# Editing a nanobody against an archaeal Rieske protein

The target is a Rieske (2Fe-2S) protein from Archaea: MTKIFLANYEEIPENGIKKIDFGGRPSIIIKYKGRIFAYIDVCTHLGGPLNLDNDVLRCEWHDSTFDVITGKAKSGPAPKDSKLIRLPVIIEEGKIYYVYEE

The starting nanobody, numbered sequentially along its chain: DVQLVESGGGSVQAGGSLRLSCAASGKTFSIYVMGWFRQAPGKEREGVAAGSTSGRFTYYADSVKGRFTVSLDNAENTVYLQMNSLKPEDTALYYCAALGDDTIYATQPRFWDYWGQGTQVTVSS

Predicted structure:
């Protein structure tokens, strides 16, 4: 297993979002009820960026919304059964890492 | 609604081996990660090893890498910890834990949803 550092856990505010550039791919890290969720920052409609709006992720272009926990589309023009691409992460000693197997 | 039961703890000489088992029962379909924490007297509970039920990810604390192996048997809802080359500093109460979340909170016990009662491992020099 290989780890790539993304962010410190404490730098992300509760009910907050951090935008990162991960290998040239726009990505987001959300802290929601103390838990970490990470996604590729690409709306399933036309690829617009996302922001946290209370308990949903909202696309800035056409207001599609997605469930924070599952990444599933909830409302708007995004395809009904579509889902954000989740980044696999581990939290170790207050640091958030992207993880992958070779 | 998930119960975790550890077994396999005991006493061993330094350099020896032990294998811990933890069987999950109840609503096991909701478990995505299983793993092991340990707590020595006067110390905070620390993450030892964990694995996803998908088999895609494993975690090991630096202090146990190369000596310990975590494995999951999804058919039996059981996680194992093979502990080789044991040292006196591995002496601790070992806890099985499980997560209903794909994110692995390797060093943050407060996020783990289910816990066993613990099994003692004692390594004498």
């Amino acid at each position: 297993m290989t780890k790539i550092f993304l962010a410190n856990y404490e730098e992300i505010p509760e009910n907050g979002i951090k935008k990162i550039d991960f290998g040239g791919r726009p990505s987001i890290i959300i802290k929601y009820k103390g838990r970490i969720f990470a996604y590729i920052d690409v709306c399933t409609h036309l690829g617009g960026p996302l922001n946290l709006d209370n308990d949903v992720l909202r696309c800035e272009w056409h207001d599609s919304t997605f469930d924070v926990i599952t990444g599933k589309a909830k409302s708007g023009p995004a395809p009904k059964d579509s889902k954000l691409i989740r980044l696999p992460v581990i939290i170790e000693e207050g640091k958030i890492y992207y993880v992958y197997e070779e | 609604d998930v119960q975790l039961v550890e077994s396999g703890g005991g006493s061993v000489q330094a350099g020896g081996s032990l294998r811990l088992s933890c069987a999950a029962s109840g609503k096991t379909f909701s478990i995505y990660v299983m793993g092991w924490f340990r707590q020595a007297p006067g110390k905070e509970r620390e993450g030892v090893a964990a694995g996803s039920t998908s088999g895609r990810f494993t975690y090991y604390a630096d202090s146990v890498k190369g000596r310990f192996t975590v494995s999951l048997d999804n058919a039996e809802n059981t996680v194992y910890l093979q502990m080789n080359s044991l040292k006196p500093e591995d002496t601790a109460l070992y806890y099985c834990a499980a997560l209903g979340d794909d994110t692995i909170y390797a060093t943050q016990p407060r996020f783990w949803d289910y816990w066993g009662q613990g099994t003692q491992v004692t390594v004498s020099s």

All structures and binding effects here are predicted in silico, not measured.

## CDR2 and CDR3 against the target's strands

Is Y59V+R110K likely to harm binding? Yes, likely a great deal. In the starting design, our reference until a variant improves on it, CDR2's Tyr59 lies against target Ile90 and Glu92 and hydrogen-bonds to the latter. CDR3's Arg110 only grazes target Tyr9. The variant cannot be placed reliably. Valine's shorter reach is a plausible cause, though neither edit is isolated.

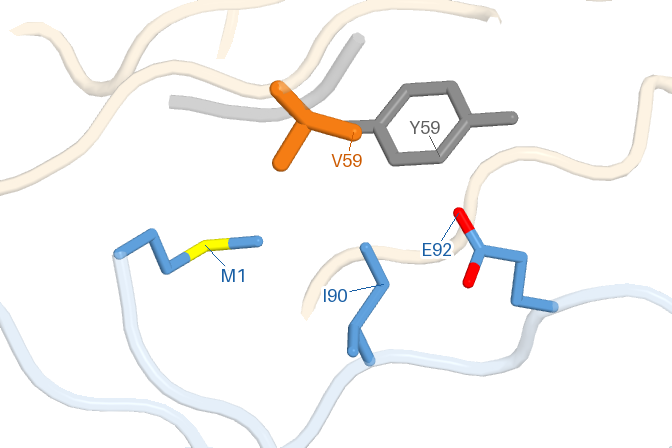
Y59V near target Met1, Ile90 and Glu92, with the old side chain gray, the new one orange and target residues blue. The close-ups each come from a single predicted structure, whose polar contacts are dashed; only those that persist from model to model count as bonds in the text.

Is predicted binding better after T103V+I104F, or not? It is far worse, again without a trustworthy pose. In the reference's CDR3, Thr103 hydrogen-bonds to target Arg86 and the Ile36 backbone, while Ile104 pairs its backbone with target Val89 and Ile91 and touches Ile90. Valine resembles threonine but lacks its hydroxyl, which may matter here, although the added bulk at 104 could also contribute.

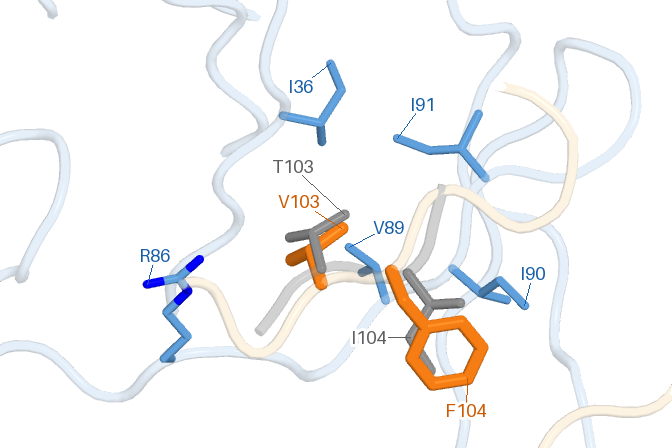
T103V+I104F with target Ile36, Arg86, Val89, Ile90 and Ile91.

What does F57A+F111W do to predicted affinity? It raises it greatly, making this the new reference. CDR2's Phe57 rests on target Pro88 and Val99, which alanine hardly reaches. Neighboring Arg56 now settles against Pro88 and hydrogen-bonds to the target's Arg86 backbone, perhaps using the freed space. In CDR3, Trp111 keeps phenylalanine's contacts with target Gly34 and Arg35 but loses Tyr9. Either edit could account for the gain.

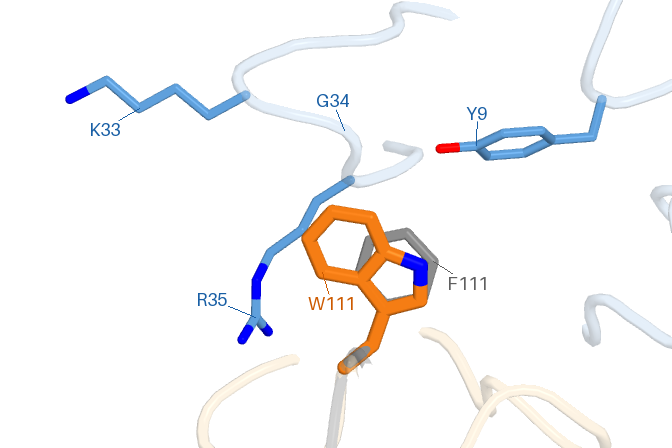
F111W with target Tyr9, Lys33, Gly34 and Arg35.

How does D102E change affinity? It probably raises it, and the edit joins the reference. CDR3's Asp102 only brushes target Arg86 and Val89, whereas the longer glutamate lies against Arg86. Bringing an acid closer to that positive side chain may explain the gain, which comes even though binder Asp101 loses its salt bridge to target Arg35.

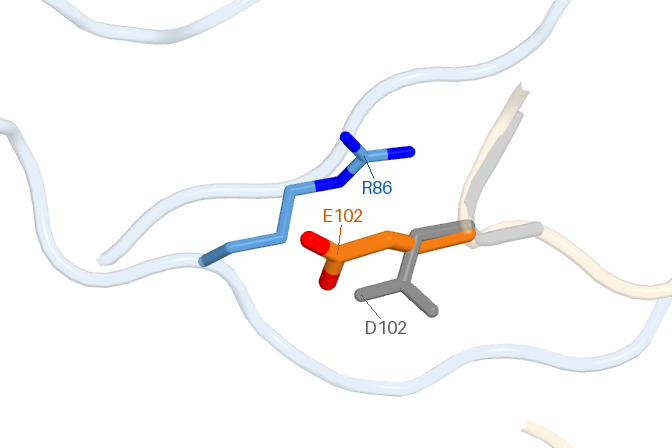
D102E beside target Arg86.

Is Y59H+E102R likely to hurt binding? Yes, likely severely, and no dependable pose emerges. Histidine offers a smaller, more polar ring where Tyr59 covers target Ile90 and Glu92. Arginine puts a positive charge where Glu102 meets target Arg86. Lost packing and repulsion are both reasonable suspects.

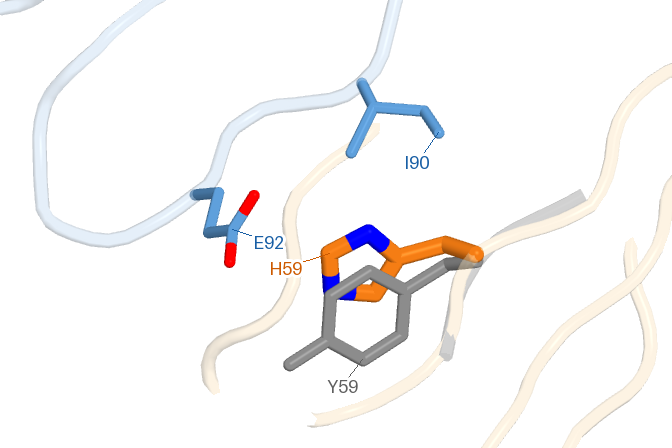
Y59H with target Ile90 and Glu92, the variant laid onto the reference's pose.

## The flanks of the interface

Does modelled binding improve with T58S+L99F, or not? No, it is much worse. At CDR2 position 58, threonine and serine alike just skim target Met1 and Ile90. In CDR3, Phe99 presses against target Arg35, which leucine scarcely touches. Meanwhile, binder Trp111 loses its backbone hydrogen bond to Arg35, and Tyr59 leaves target Ile90. The new ring may crowd an arginine that is already well engaged.

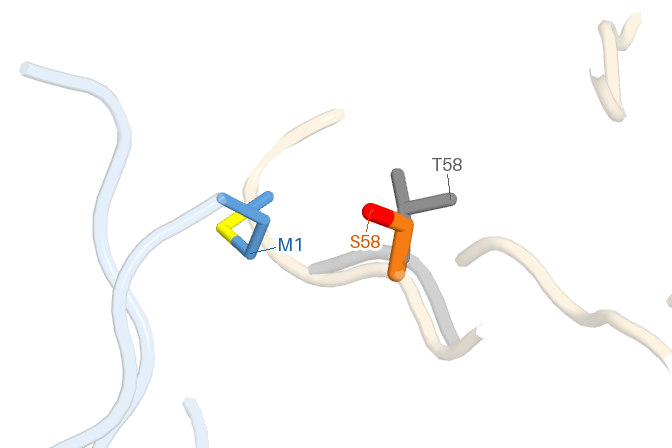
T58S beside target Met1.

And what does Q108E+W111F do to affinity? It is predicted to raise it, so both edits are carried forward. CDR3's Gln108 touches target Ile91, but glutamate finds no lasting partner. The restored Phe111 gives up packing against target Gly34 and Arg35, regains Tyr9 and keeps the backbone hydrogen bond to Arg35. These contacts do not clearly explain the gain, but tryptophan appears dispensable.

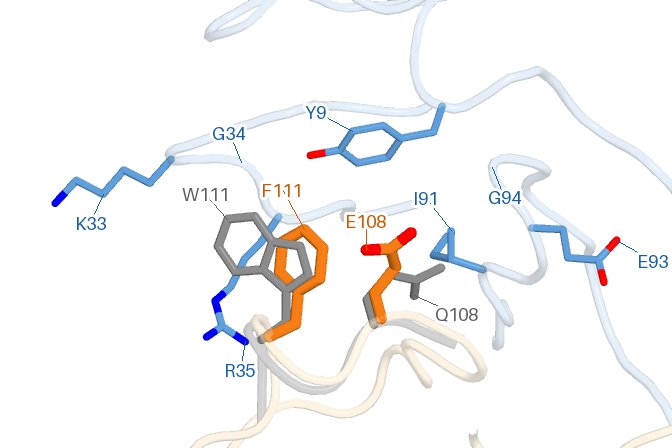
Q108E+W111F with target Tyr9, Lys33, Gly34, Arg35, Ile91, Glu93 and Gly94.

How does T107K affect affinity? It probably lowers it sharply. CDR3's Thr107 sits against target Glu92 and hydrogen-bonds to the Glu93 backbone. Lysine forms salt bridges with both glutamates, but that backbone bond disappears, as does binder Tyr59's contact with target Ile90. Flexible charge pairs seem a poor exchange for a short, well-placed hydrogen bond.

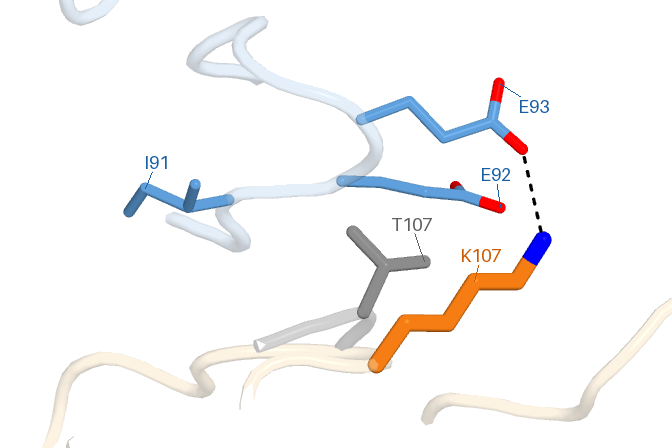
T107K with target Ile91, Glu92 and Glu93.

Is R110Y+D113F likely to be harmful to binding? Yes, likely very harmful. In CDR3, Tyr110 fails to keep even arginine's faint contact with target Tyr9. Asp113 forms a salt bridge with target Arg35, which phenylalanine only grazes. Losing that charge pair is the more apparent explanation, though the edits are not separated.

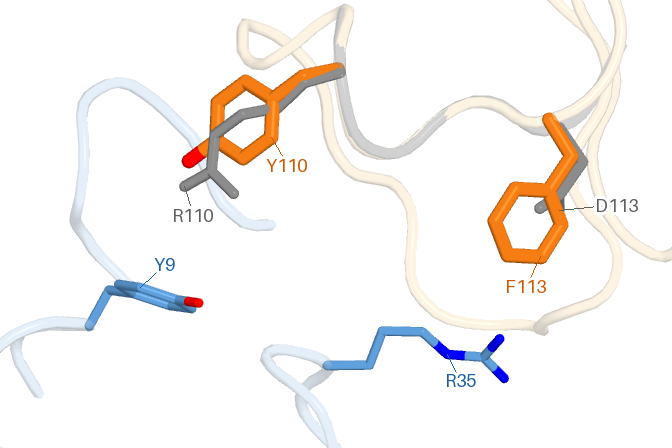
R110Y+D113F with target Tyr9 and Arg35.

## Around the target's Arg86 and Ile90

Is computed binding better after R56Y+E102W, or not? It is far worse. Tyr56 keeps arginine's contact with target Pro88, adds Val99 and hydrogen-bonds to the backbone of Val89 instead of Arg86. Trp102 lies against target Arg86, which glutamate only brushes in the current reference. However, Arg86 loses its salt bridge with binder Asp101, now paired with target Arg35, and its hydrogen bond with binder Thr103. The extra packing apparently cannot replace this polar network.

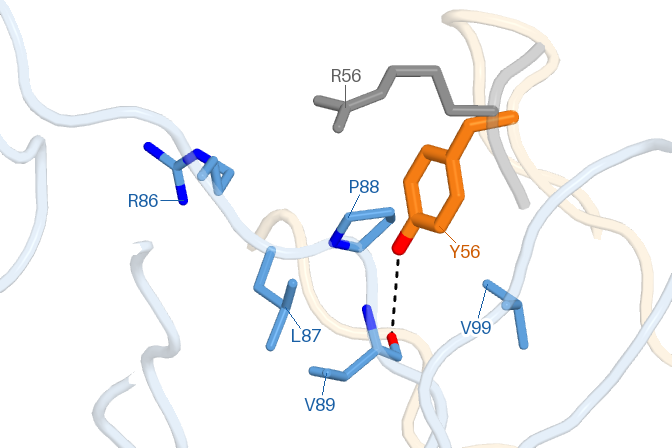
R56Y with target Arg86, Leu87, Pro88, Val89 and Val99.

What happens to predicted affinity with D101Y+I104L? It falls steeply, and the binder's placement becomes uncertain. Tyrosine removes the charge that pairs Asp101 with target Arg86. Leucine stays hydrophobic but branches differently from Ile104, which sits against target Ile90. Chemistry points more toward the lost acid, without clearing the leucine.

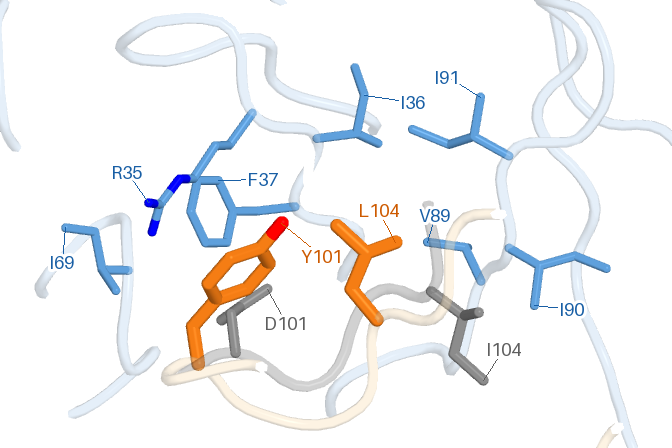
D101Y+I104L with target Arg35, Ile36, Phe37, Ile69, Val89, Ile90 and Ile91.

How does I104K change affinity? It probably lowers it greatly. Ile104 touches target Ile90 and makes backbone hydrogen bonds with Val89 and Ile91. With lysine, the binder adopts another pose, in which this residue has no consistent target contact. A charge seems ill suited to this hydrophobic stretch of strand.

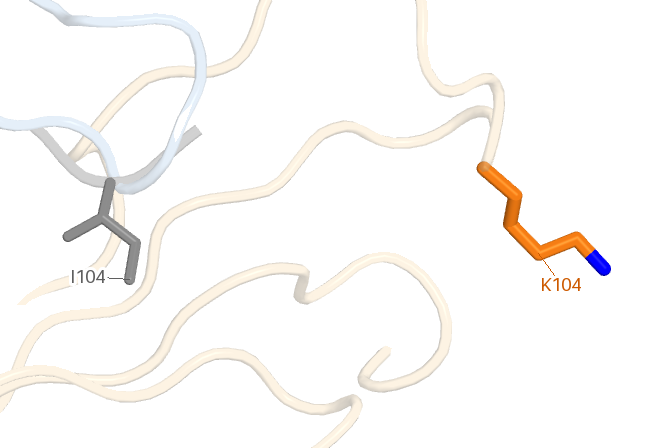
I104K, with the reference binder laid onto the variant's pose and no target residues drawn.

Is R56Y+D101E likely to weaken binding? Yes, it likely does. Tyr56 contacts target Pro88 and Val99 but lacks arginine's hydrogen bond to the Arg86 backbone. Glu101 keeps the negative charge, yet its salt bridge goes to target Arg35 instead of Arg86. Both edits loosen ties to Arg86, which may explain the decline.

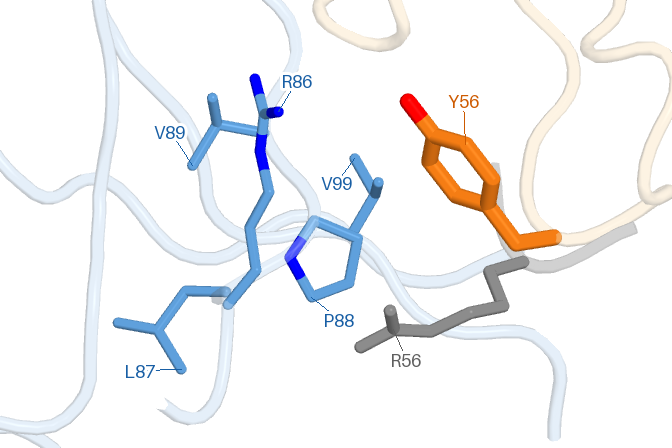
R56Y with target Arg86, Leu87, Pro88, Val89 and Val99.

Is binding expected to be better after D101N, or not? No, it should be much worse. Asparagine is nearly aspartate's size but neutral, and the salt bridge to target Arg86 gives way to glancing contacts with Arg35, Phe37 and Arg86. As a lone edit, this is good evidence that the charge matters.

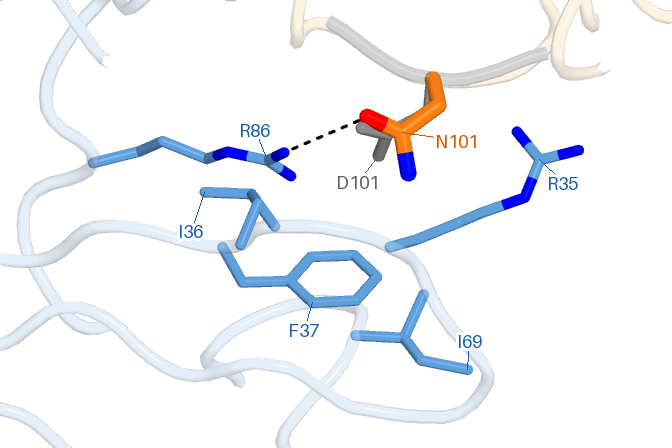
D101N with target Arg35, Ile36, Phe37, Ile69 and Arg86.

## CDR2 near the target's N-terminus

What does Y59L do to modelled affinity? It reduces it. Tyr59 spans target Ile90 and Glu92, whereas leucine keeps Ile90 and trades Glu92 for Met1. Binder Arg56 also loses its hold on target Arg86 and Pro88. Tyrosine's long, flat side chain may help seat the CDR2 loop.

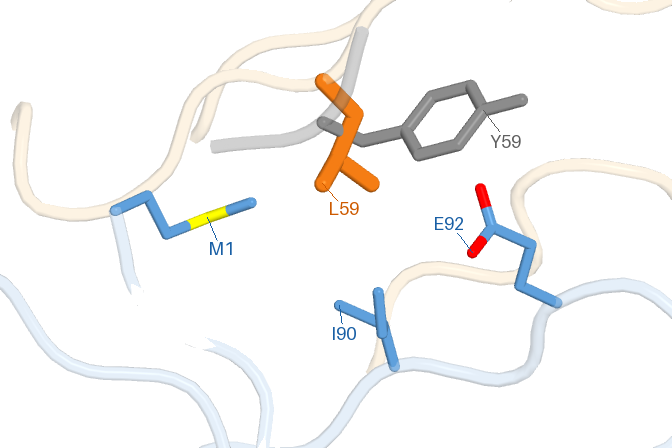
Y59L with target Met1, Ile90 and Glu92.

How does R56S+I104F change affinity? It probably leaves it about the same, so the reference stands. Ser56 surrenders arginine's contacts with target Arg86 and Pro88, while binder Asp101 gains a salt bridge to target Arg35. Phe104 preserves isoleucine's backbone pairing and its contact with target Ile90. The edits might offset each other, but phenylalanine can evidently fit, which casts more suspicion on T103V in the earlier pairing.

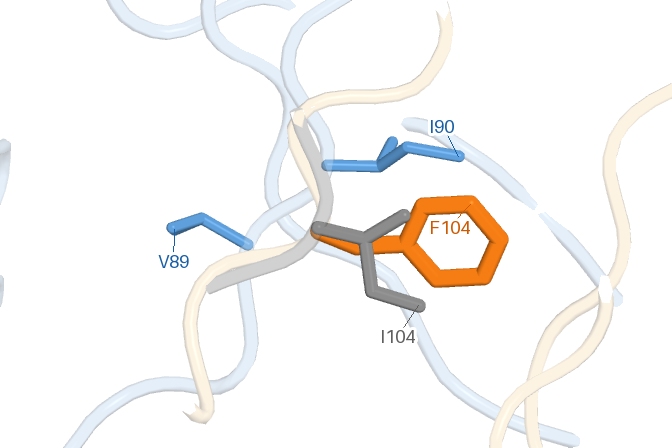
I104F with target Val89 and Ile90.

Is T58K likely to harm binding? No, it is likely neutral, and it is not kept. Thr58 only skims target Met1 and Ile90. Lysine rests more fully against Met1, while binder Thr103 loses contact with target Ile91. Reaching the target's N-terminus seems to add little.

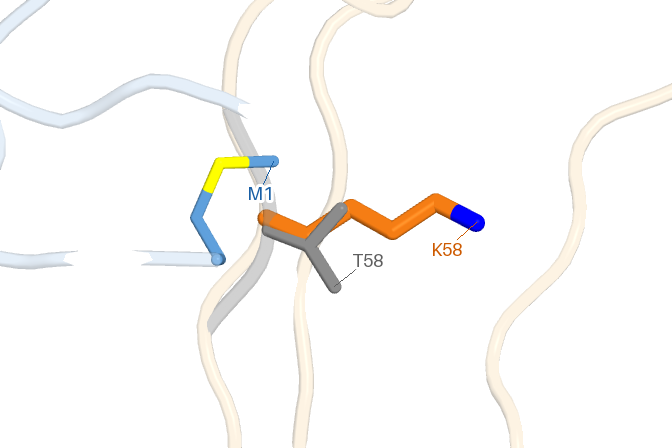
T58K beside target Met1.

## The whole interface

The best design carries F57A, D102E and Q108E, has a confidently modelled interface and is predicted to bind far better than the start: DVQLVESGGGSVQAGGSLRLSCAASGKTFSIYVMGWFRQAPGKEREGVAAGSTSGRATYYADSVKGRFTVSLDNAENTVYLQMNSLKPEDTALYYCAALGDETIYATEPRFWDYWGQGTQVTVSS

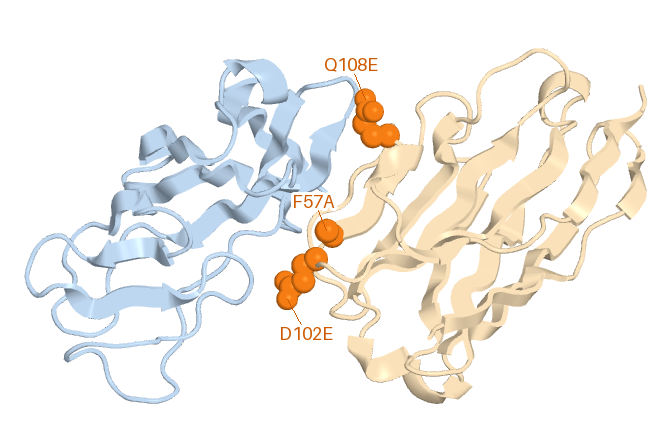
The final complex, with the target pale blue, the binder pale orange and side chains that differ from the start as orange spheres.

The predictions favor a CDR3 whose backbone pairs with target Val89 and Ile91 through positions 104 and 106. Position 104 suits a hydrophobic side chain, isoleucine or possibly phenylalanine, against target Ile90. On either side, Thr103 and Thr107 supply short hydrogen bonds, while Tyr105 lies against target Arg35 and Ile91 and Phe111 meets target Tyr9.

The target's Arg86 and Arg35 favor acidic partners: aspartate at binder positions 101 and 113, with glutamate nearby at 102. In CDR2, the predictions favor Tyr59 across target Ile90 and Glu92, and the best design pairs a small Ala57 with Arg56, though neither is tested alone.

They disfavor neutralizing Asp101, placing lysine at 104 or 107, and shrinking Tyr59. Paired edits also warn against bulky rings at 99, 102 and 113. Against this target, new contacts tend not to pay when they displace established hydrogen bonds and salt bridges.